# Notebook: a nanobody against a DUF317 domain protein

The target is a DUF317 domain-containing protein from Streptomyces; the sequence may be one domain of it.

Target sequence: MSTMTAQMSSDGGPWRLYVVLYGETEWPTFRWELPGPVPTGAERRAVLDLLGYEVAPGAAWSWSEDSRDPDDDATATILIAAVGVRPISEGR

The binder is a nanobody, a single antibody domain that makes contact mainly through three loops, CDR1 to CDR3.

Starting binder, the first parent sequence: EVQLVESGGGVVQPGGSLRLSCVASRIIFIFFAMAWYRQTPGNQRDWLATIMFHGNTAYADSVKGRFTVSRDNAKNTVYLQMNSLRPEDTALYYCRDQLSNYWGQGTLVTVSS

Folding the sequences together gives this model.
């Protein structure tokens, strides 16, 4: 039973959501067009579904933040969220 | 517009070491997921290693234990430390932003006696 990681990140610009597939040249990725508020839980699930994934049972989003320059907290805020995901079952 | 610039390539004897660097050329660019690849003439680019923003790493079996990817977020730089180099490691080495279609121009590593 394999669980993968999806991340969602922003540096103050548009959000991106992607599934981390080490070794693969192309990762499933979605980009919001404009900067905006944190995508809602429902929006994140809809994007994951579009990419062929779902949040794994019992998984929850974890968040981290940093400054673009770790020594200068006036620089852009970096937000990264992560969640365990799994492929949607075949037969769809 | 982002350009990725690799450096640190050169000629080294078998068993030697080199450290490659990768940096964005002009724009403050956040490396959320960066990967190293290499290519020999007539072949596809081979994935070697990936590093995530918070330091999680993964390696191809062919380089595990010999190559180490690392990052310095203050300098917006990603590194590839290559140890115990062999003639078959001779290649053009590329860094790539995994979330975009940007590749560097490559830096040549030659391992010969």

Numbering runs sequentially along each chain. All structures and binding outcomes here are computed predictions, not laboratory measurements.

The target site mixes strands and loops. W27, Y18, Y22 and V20 offer aromatic and greasy surface, as do I78 and I80 further along. Around them lie acidic residues (D11, E24, E26, D66) and basic ones (R16, R31, R68). In the starting model, CDR1 lies near D11, R68 and I78, CDR2 spans Y22, W27, D66 and I80, and CDR3 meets T25, E26 and W27.

## Trial 1

The substitutions are M52I in CDR2 with R96Y and Q98S in CDR3. M52 lies against target V20, Y22 and W27. R96 forms a salt bridge with E26 and hydrogen-bonds to the backbone of T25. Q98 bonds to the backbone of E24 and T25 and touches W27.

Our model suggests that this trio severely hinders recognition of the target. The parent sequence stays.

I52 reaches only V20, Y96 keeps T25 but loses the salt bridge, and S98 keeps only W27. A likely reason is the lost charge pairing with E26, though the three changes cannot be separated.

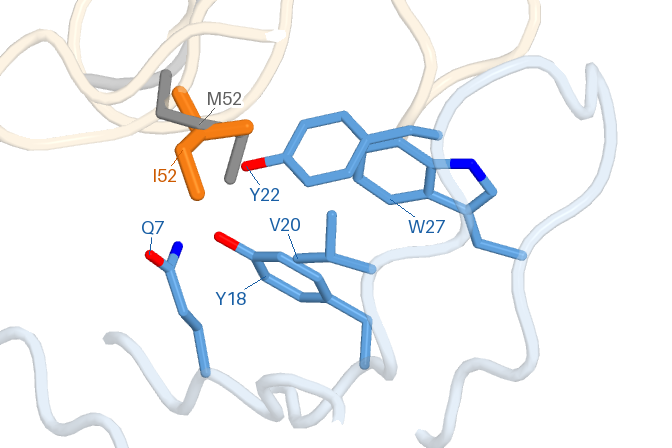
M52I, with the old side chain gray, the new one orange and target residues Q7, Y18, V20, Y22 and W27 blue. In every panel, a dashed line is a polar contact in that particular model; the text follows the consensus of the predictions, so the two can differ.

## Trial 2

The substitutions are I30F in CDR1, with Q98N and L99A in CDR3. I30 contacts target D11, R68 and I78; Q98 has the bonds and W27 contact described above; L99 rests on Y18 and W27.

Looking at I30F, Q98N and L99A together, the predicted binding verdict is unfavorable, so the parent sequence stays.

F30 keeps only R68, N98 keeps W27 without the backbone bonds, and A99 keeps only Y18. Binder Y37 gains contacts with E24 and T25. The smaller alanine probably covers less of the greasy surface, but the loss is shared among three changes.

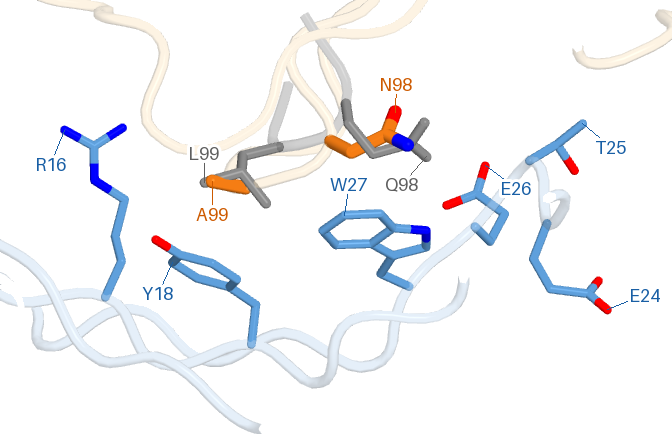
Q98N and L99A, beside target residues R16, Y18, E24, T25, E26 and W27.

## Trial 3

The substitutions are I28R in CDR1, with T50I and F53M in CDR2. I28 lies on target R68, T50 on Y22 and W27, and F53 on D66, I78 and I80.

Under I28R, T50I and F53M, predicted binding to the target is much worse. The parent sequence stays.

The model settles on no reliable placement, so there are no new contacts to read. One plausible factor is charge: R28 would put a positive group near the target's own R68.

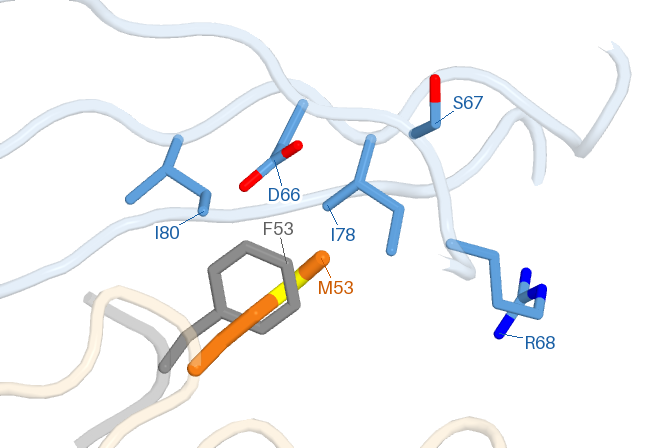
F53M, beside target residues D66, S67, R68, I78 and I80.

## Trial 4

The substitutions are M52V and A58V, both in CDR2. M52 spans target V20, Y22 and W27, while A58 sits against Y22.

Introduced into this binder, the pair is predicted to be a large setback for binding. The parent sequence stays.

Again the model gives no trustworthy arrangement. Valine is shorter than methionine at 52 and bulkier than alanine at 58, so either change may disturb the fit around Y22.

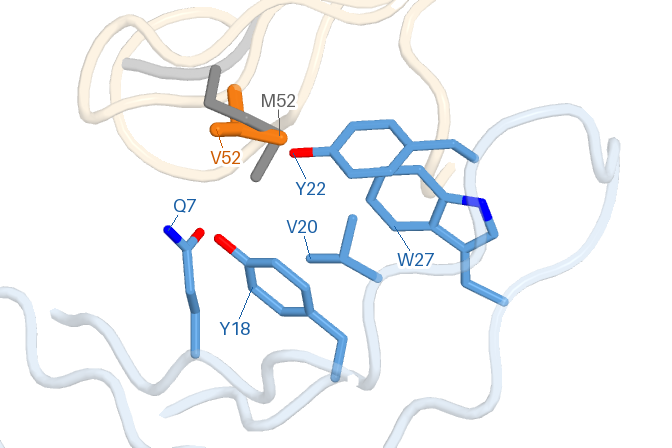
M52V, beside target residues Q7, Y18, V20, Y22 and W27.

## Trial 5

The substitutions are I30T in CDR1, F53Y in CDR2 and N101S in CDR3. I30 touches target D11, R68 and I78; F53 touches D66, I78 and I80; N101 only grazes E26.

If I30T, F53Y and N101S are engineered into this binder, the target is predicted to find it a tighter partner. All three carry forward into the new parent sequence.

Y53 keeps every contact of F53 and adds a hydrogen bond to D66. T30 bonds to D11 through its backbone and still touches I78. S101 remains marginal. The added polar contact beside acidic D66 likely helps, though I30T may contribute too.

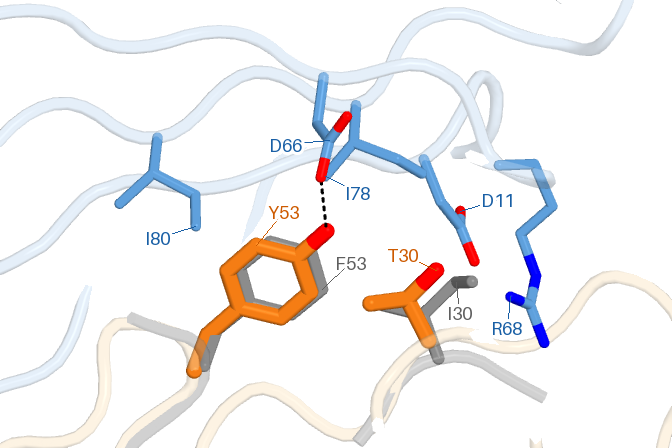
F53Y and I30T, beside target residues D11, D66, R68, I78 and I80.

## Trial 6

The substitutions are F29Y in CDR1, Y53M in CDR2 and L99R in CDR3. F29 is at the edge of target D11, R16 and R68. Y53 holds D66, I78 and I80, and L99 lies on Y18 and W27.

Our model suggests that this combination strongly hinders recognition of the target. The parent sequence stays.

The binder shifts in the model. Y29 gains R68, but M53 keeps only I80, R99 merely skims R16, and binder F32 loses S9, S10 and I78. Placing positive R99 near positive R16 is a likely penalty, alongside the lost Y53 contacts.

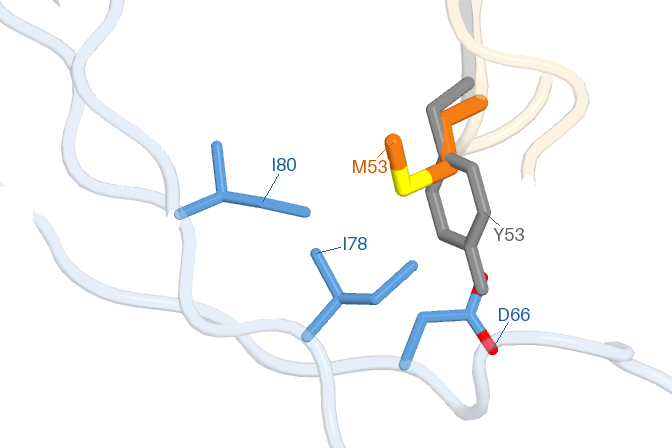
Y53M, beside target residues D66, I78 and I80.

## Trial 7

The substitutions are I28G in CDR1 and L99V in CDR3. I28 bonds to target R68 through its backbone, and L99 rests on Y18 and W27.

Looking at I28G with L99V, the predicted binding verdict is favorable. Both enter the parent sequence.

G28 keeps the backbone bond. V99 gives up W27 but stays on Y18, adds R16 and bonds to R31 through its backbone. Binder Y37 gains T25. The compact, greasy valine seems to suit this spot, but the pair's effects are not isolated.

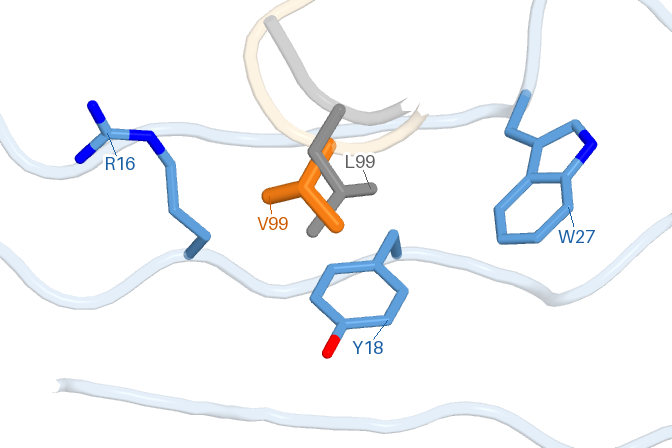
L99V, beside target residues R16, Y18 and W27.

## Trial 8

The substitutions are G28Q in CDR1, H54L in CDR2 and Q98V in CDR3. G28 offers its backbone bond to target R68, H54 bonds to S64 and touches I80, and Q98 bonds to the backbone of E24 and T25 while touching W27.

Under G28Q, H54L and Q98V, predicted binding to the target is about unaffected. The parent sequence stays.

Q28 adds side-chain contact with R68, L54 keeps S64 and I80 without the hydrogen bond, and V98 keeps only W27. Binder S100 gains a bond to R16. Greasy contact and that new bond may offset the lost polar ones.

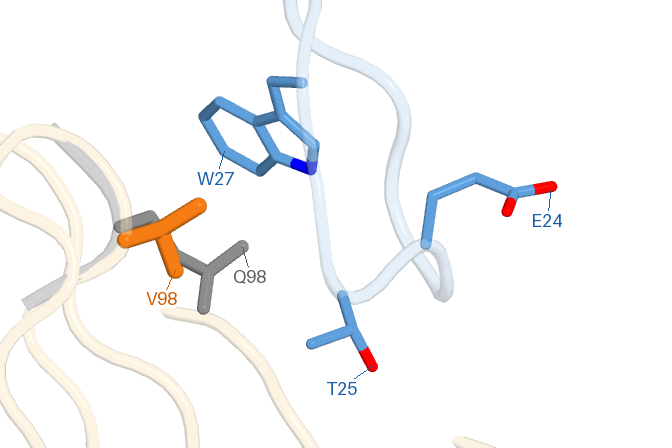
Q98V, beside target residues E24, T25 and W27.

## Trial 9

The substitutions are A33S in CDR1 and T50L in CDR2. A33 sits on target W27, and T50 on Y22 and W27.

Introduced into this binder, A33S with T50L is predicted to be a large setback for binding. The parent sequence stays.

Both new residues keep the old contacts, yet binder M52 loses Y22 and Q98 loses its bond to T25. Bulkier L50 may disturb its neighbors, but the contacts only partly explain so large a drop.

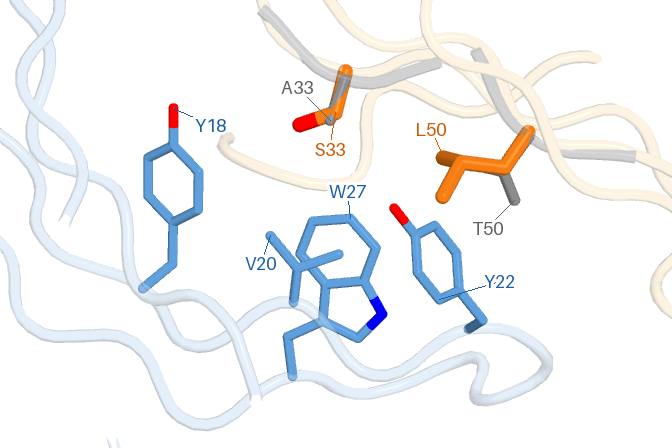
T50L and A33S, beside target residues Y18, V20, Y22 and W27.

## Trial 10

The substitutions are H54Y and N56I in CDR2, with Q98R in CDR3. H54 bonds to target S64 and touches I80, N56 is at the fringe of Y22, and Q98 holds the E24 and T25 backbone and W27.

If H54Y, N56I and Q98R are engineered into this binder, the target is predicted to find it a much looser partner. The parent sequence stays.

No dependable placement emerges, so contacts cannot explain the result. The larger side chains at 54 and 98 may simply fit poorly.

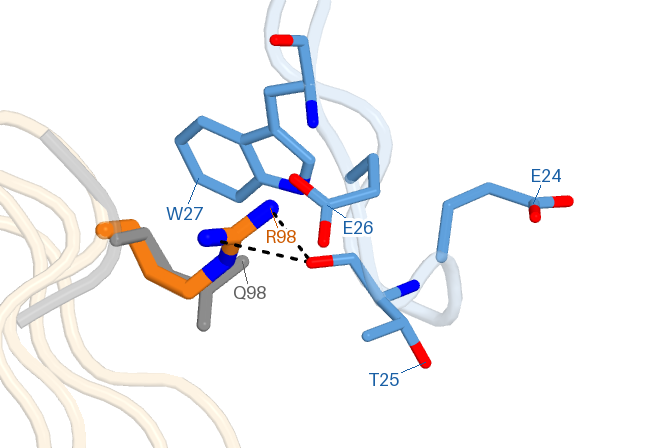
Q98R, beside target residues E24, T25, E26 and W27.

## Trial 11

The substitutions are F31L and M34V in CDR1, with S100N in CDR3. F31 and M34 have no steady target contact, and S100 barely reaches R31.

Our model suggests that this trio enhances recognition of the target. All three carry forward into the new parent sequence.

N100 hydrogen-bonds to R16, and binder T30 regains its backbone bond to D11. L31 and V34 still touch nothing steadily. The longer, polar N100 is the clearest contact gain, but the other two may also matter.

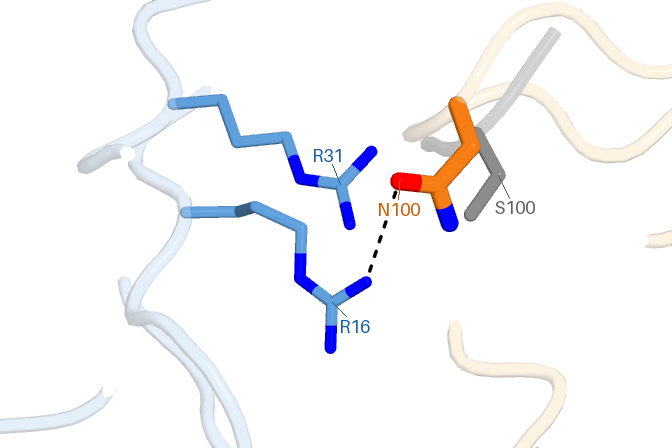
S100N, beside target residues R16 and R31.

## Trial 12

The substitutions are R96K, N100L and S101G, all in CDR3. R96 pairs with target E26 and bonds to the T25 backbone, N100 bonds to R16, and S101 grazes E26.

Looking at R96K, N100L and S101G, the predicted binding verdict is roughly neutral. The parent sequence stays.

K96 keeps the salt bridge and backbone bond, L100 swaps its hydrogen bond for contact with R16 and R31, and G101 touches nothing steadily. Keeping a positive charge opposite E26 probably limits the cost.

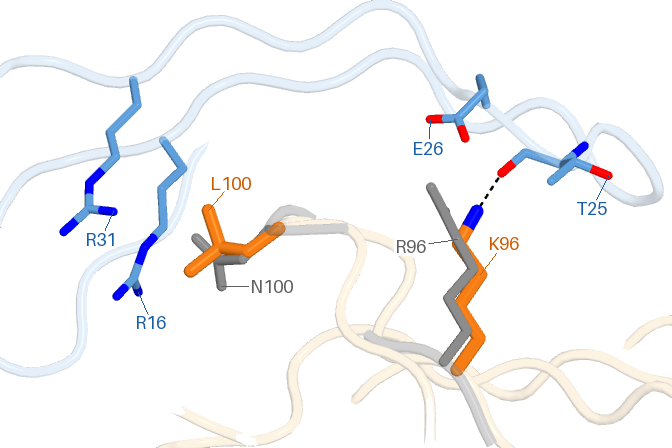
R96K and N100L, beside target residues R16, T25, E26 and R31.

## Trial 13

The substitutions are G28I and F29S in CDR1, with A58G in CDR2. G28 bonds to target R68 through its backbone, F29 is marginal to D11, and A58 sits on Y22.

Under G28I, F29S and A58G, predicted binding to the target is about unaffected. The parent sequence stays.

I28 loses the backbone bond, S29 stays marginal and G58 barely meets Y22. Binder T30 loses its D11 bond, while W47 gains Y22, which may compensate in part.

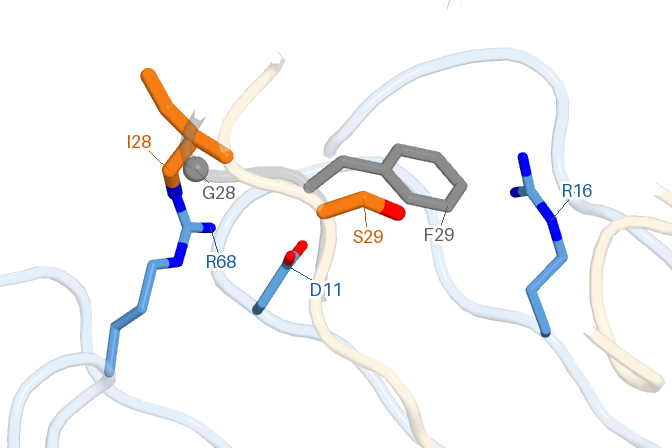
G28I and F29S, beside target residues D11, R16 and R68.

## Trial 14

The substitutions are G28V in CDR1, with M52F and N56R in CDR2. G28 has its backbone bond to target R68, M52 covers V20, Y22 and W27, and N56 is at the edge of Y22.

Introduced into this binder, the trio is predicted to be a setback for binding. The parent sequence stays.

V28 loses R68 and R56 stays marginal. F52 keeps M52's contacts and adds Q7, yet Y53 loses its bond to D66 and H54 loses I80. The bulk of F52 may cost more nearby than it gains.

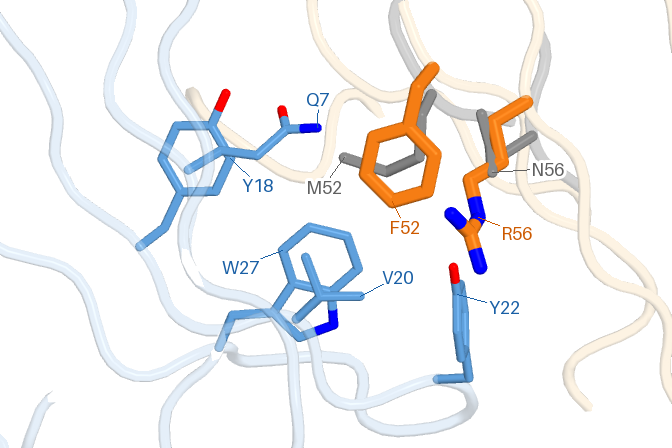
M52F and N56R, beside target residues Q7, Y18, V20, Y22 and W27.

## Trial 15

The substitutions are F29L and F32Y in CDR1, with Y102F in CDR3. F29 is marginal to target D11, F32 covers S9, S10, D11, I78 and I80, and Y102 has no steady contact.

If F29L, F32Y and Y102F are engineered into this binder, the target is predicted to find it much the same partner. The parent sequence stays.

Y32 keeps S9 and I80 and bonds to the D11 backbone, but loses S10 and I78. L29 and F102 touch nothing steadily. The new polar contact may balance the lost greasy one.

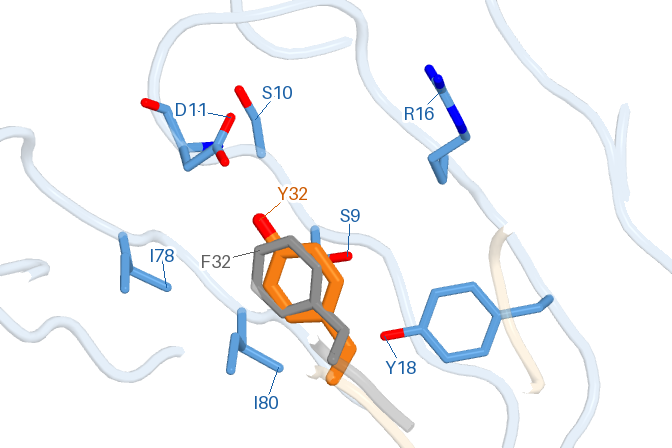
F32Y, beside target residues S9, S10, D11, R16, Y18, I78 and I80.

## Trial 16

The substitutions are A33L in CDR1, with V99W and N100I in CDR3. A33 touches target W27, V99 touches R16 and Y18, and N100 bonds to R16.

Our model suggests that this trio severely hinders recognition of the target. The parent sequence stays.

L33 reaches Q7, Y18 and W27, and W99 adds R31, but I100 loses the R16 bond, and G28 loses R68. More contact does not mean better predicted binding here; the larger side chains may crowd the interface.

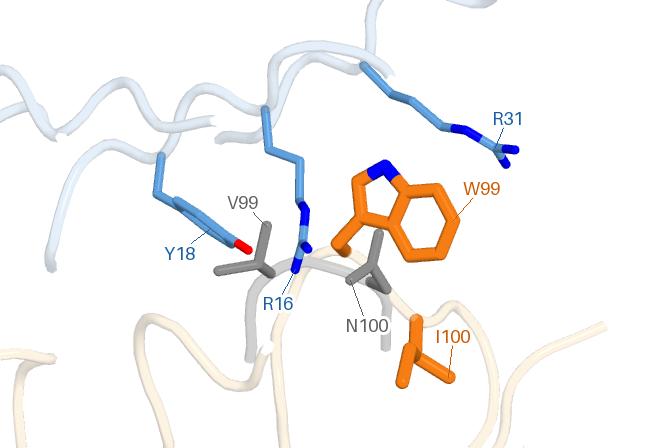
V99W and N100I, beside target residues R16, Y18 and R31.

## The best design

The best design is the parent sequence set in trial 11. It differs from the start by I28G, I30T, F31L, M34V, F53Y, L99V, S100N and N101S, and its predicted improvement over the start is large.

Final binder: EVQLVESGGGVVQPGGSLRLSCVASRIGFTLFAVAWYRQTPGNQRDWLATIMYHGNTAYADSVKGRFTVSRDNAKNTVYLQMNSLRPEDTALYYCRDQVNSYWGQGTLVTVSS

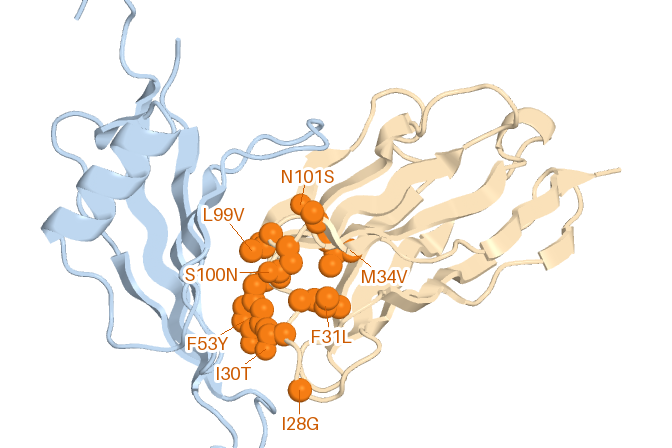
The whole final complex, with the target pale blue, the binder pale orange and the side chains that differ from the start as orange spheres.

## What this target wants from a binder

The predictions favor a CDR2 center that fits closely around V20, Y22 and W27. Methionine at 52 outperforms isoleucine, valine and phenylalanine, always in combinations. Threonine at 50 and alanine at 33 are also best kept, since every combination replacing them does much worse. Position 58 appears to want a small residue: glycine is tolerated alongside other changes, while valine appears in a failed pair.

At 53, an aromatic ring with a hydroxyl suits D66, I78 and I80; methionine appears only in losing combinations. At 96, a positive charge facing E26 is favored, and lysine can stand in for arginine. At 99, a compact greasy residue suits Y18 and R16, whereas alanine, arginine and tryptophan all appear in losing sets. Asparagine at 100 offers a useful bond to R16, though leucine is tolerated.

Glutamine at 98 makes good polar contacts, but valine's neutral result shows they are not strictly essential. Position 28 tolerates several side chains, with arginine the one to avoid near R68. Overall, the predictions favor matched charges and close fit over sheer bulk, with doubt remaining wherever substitutions were tested together.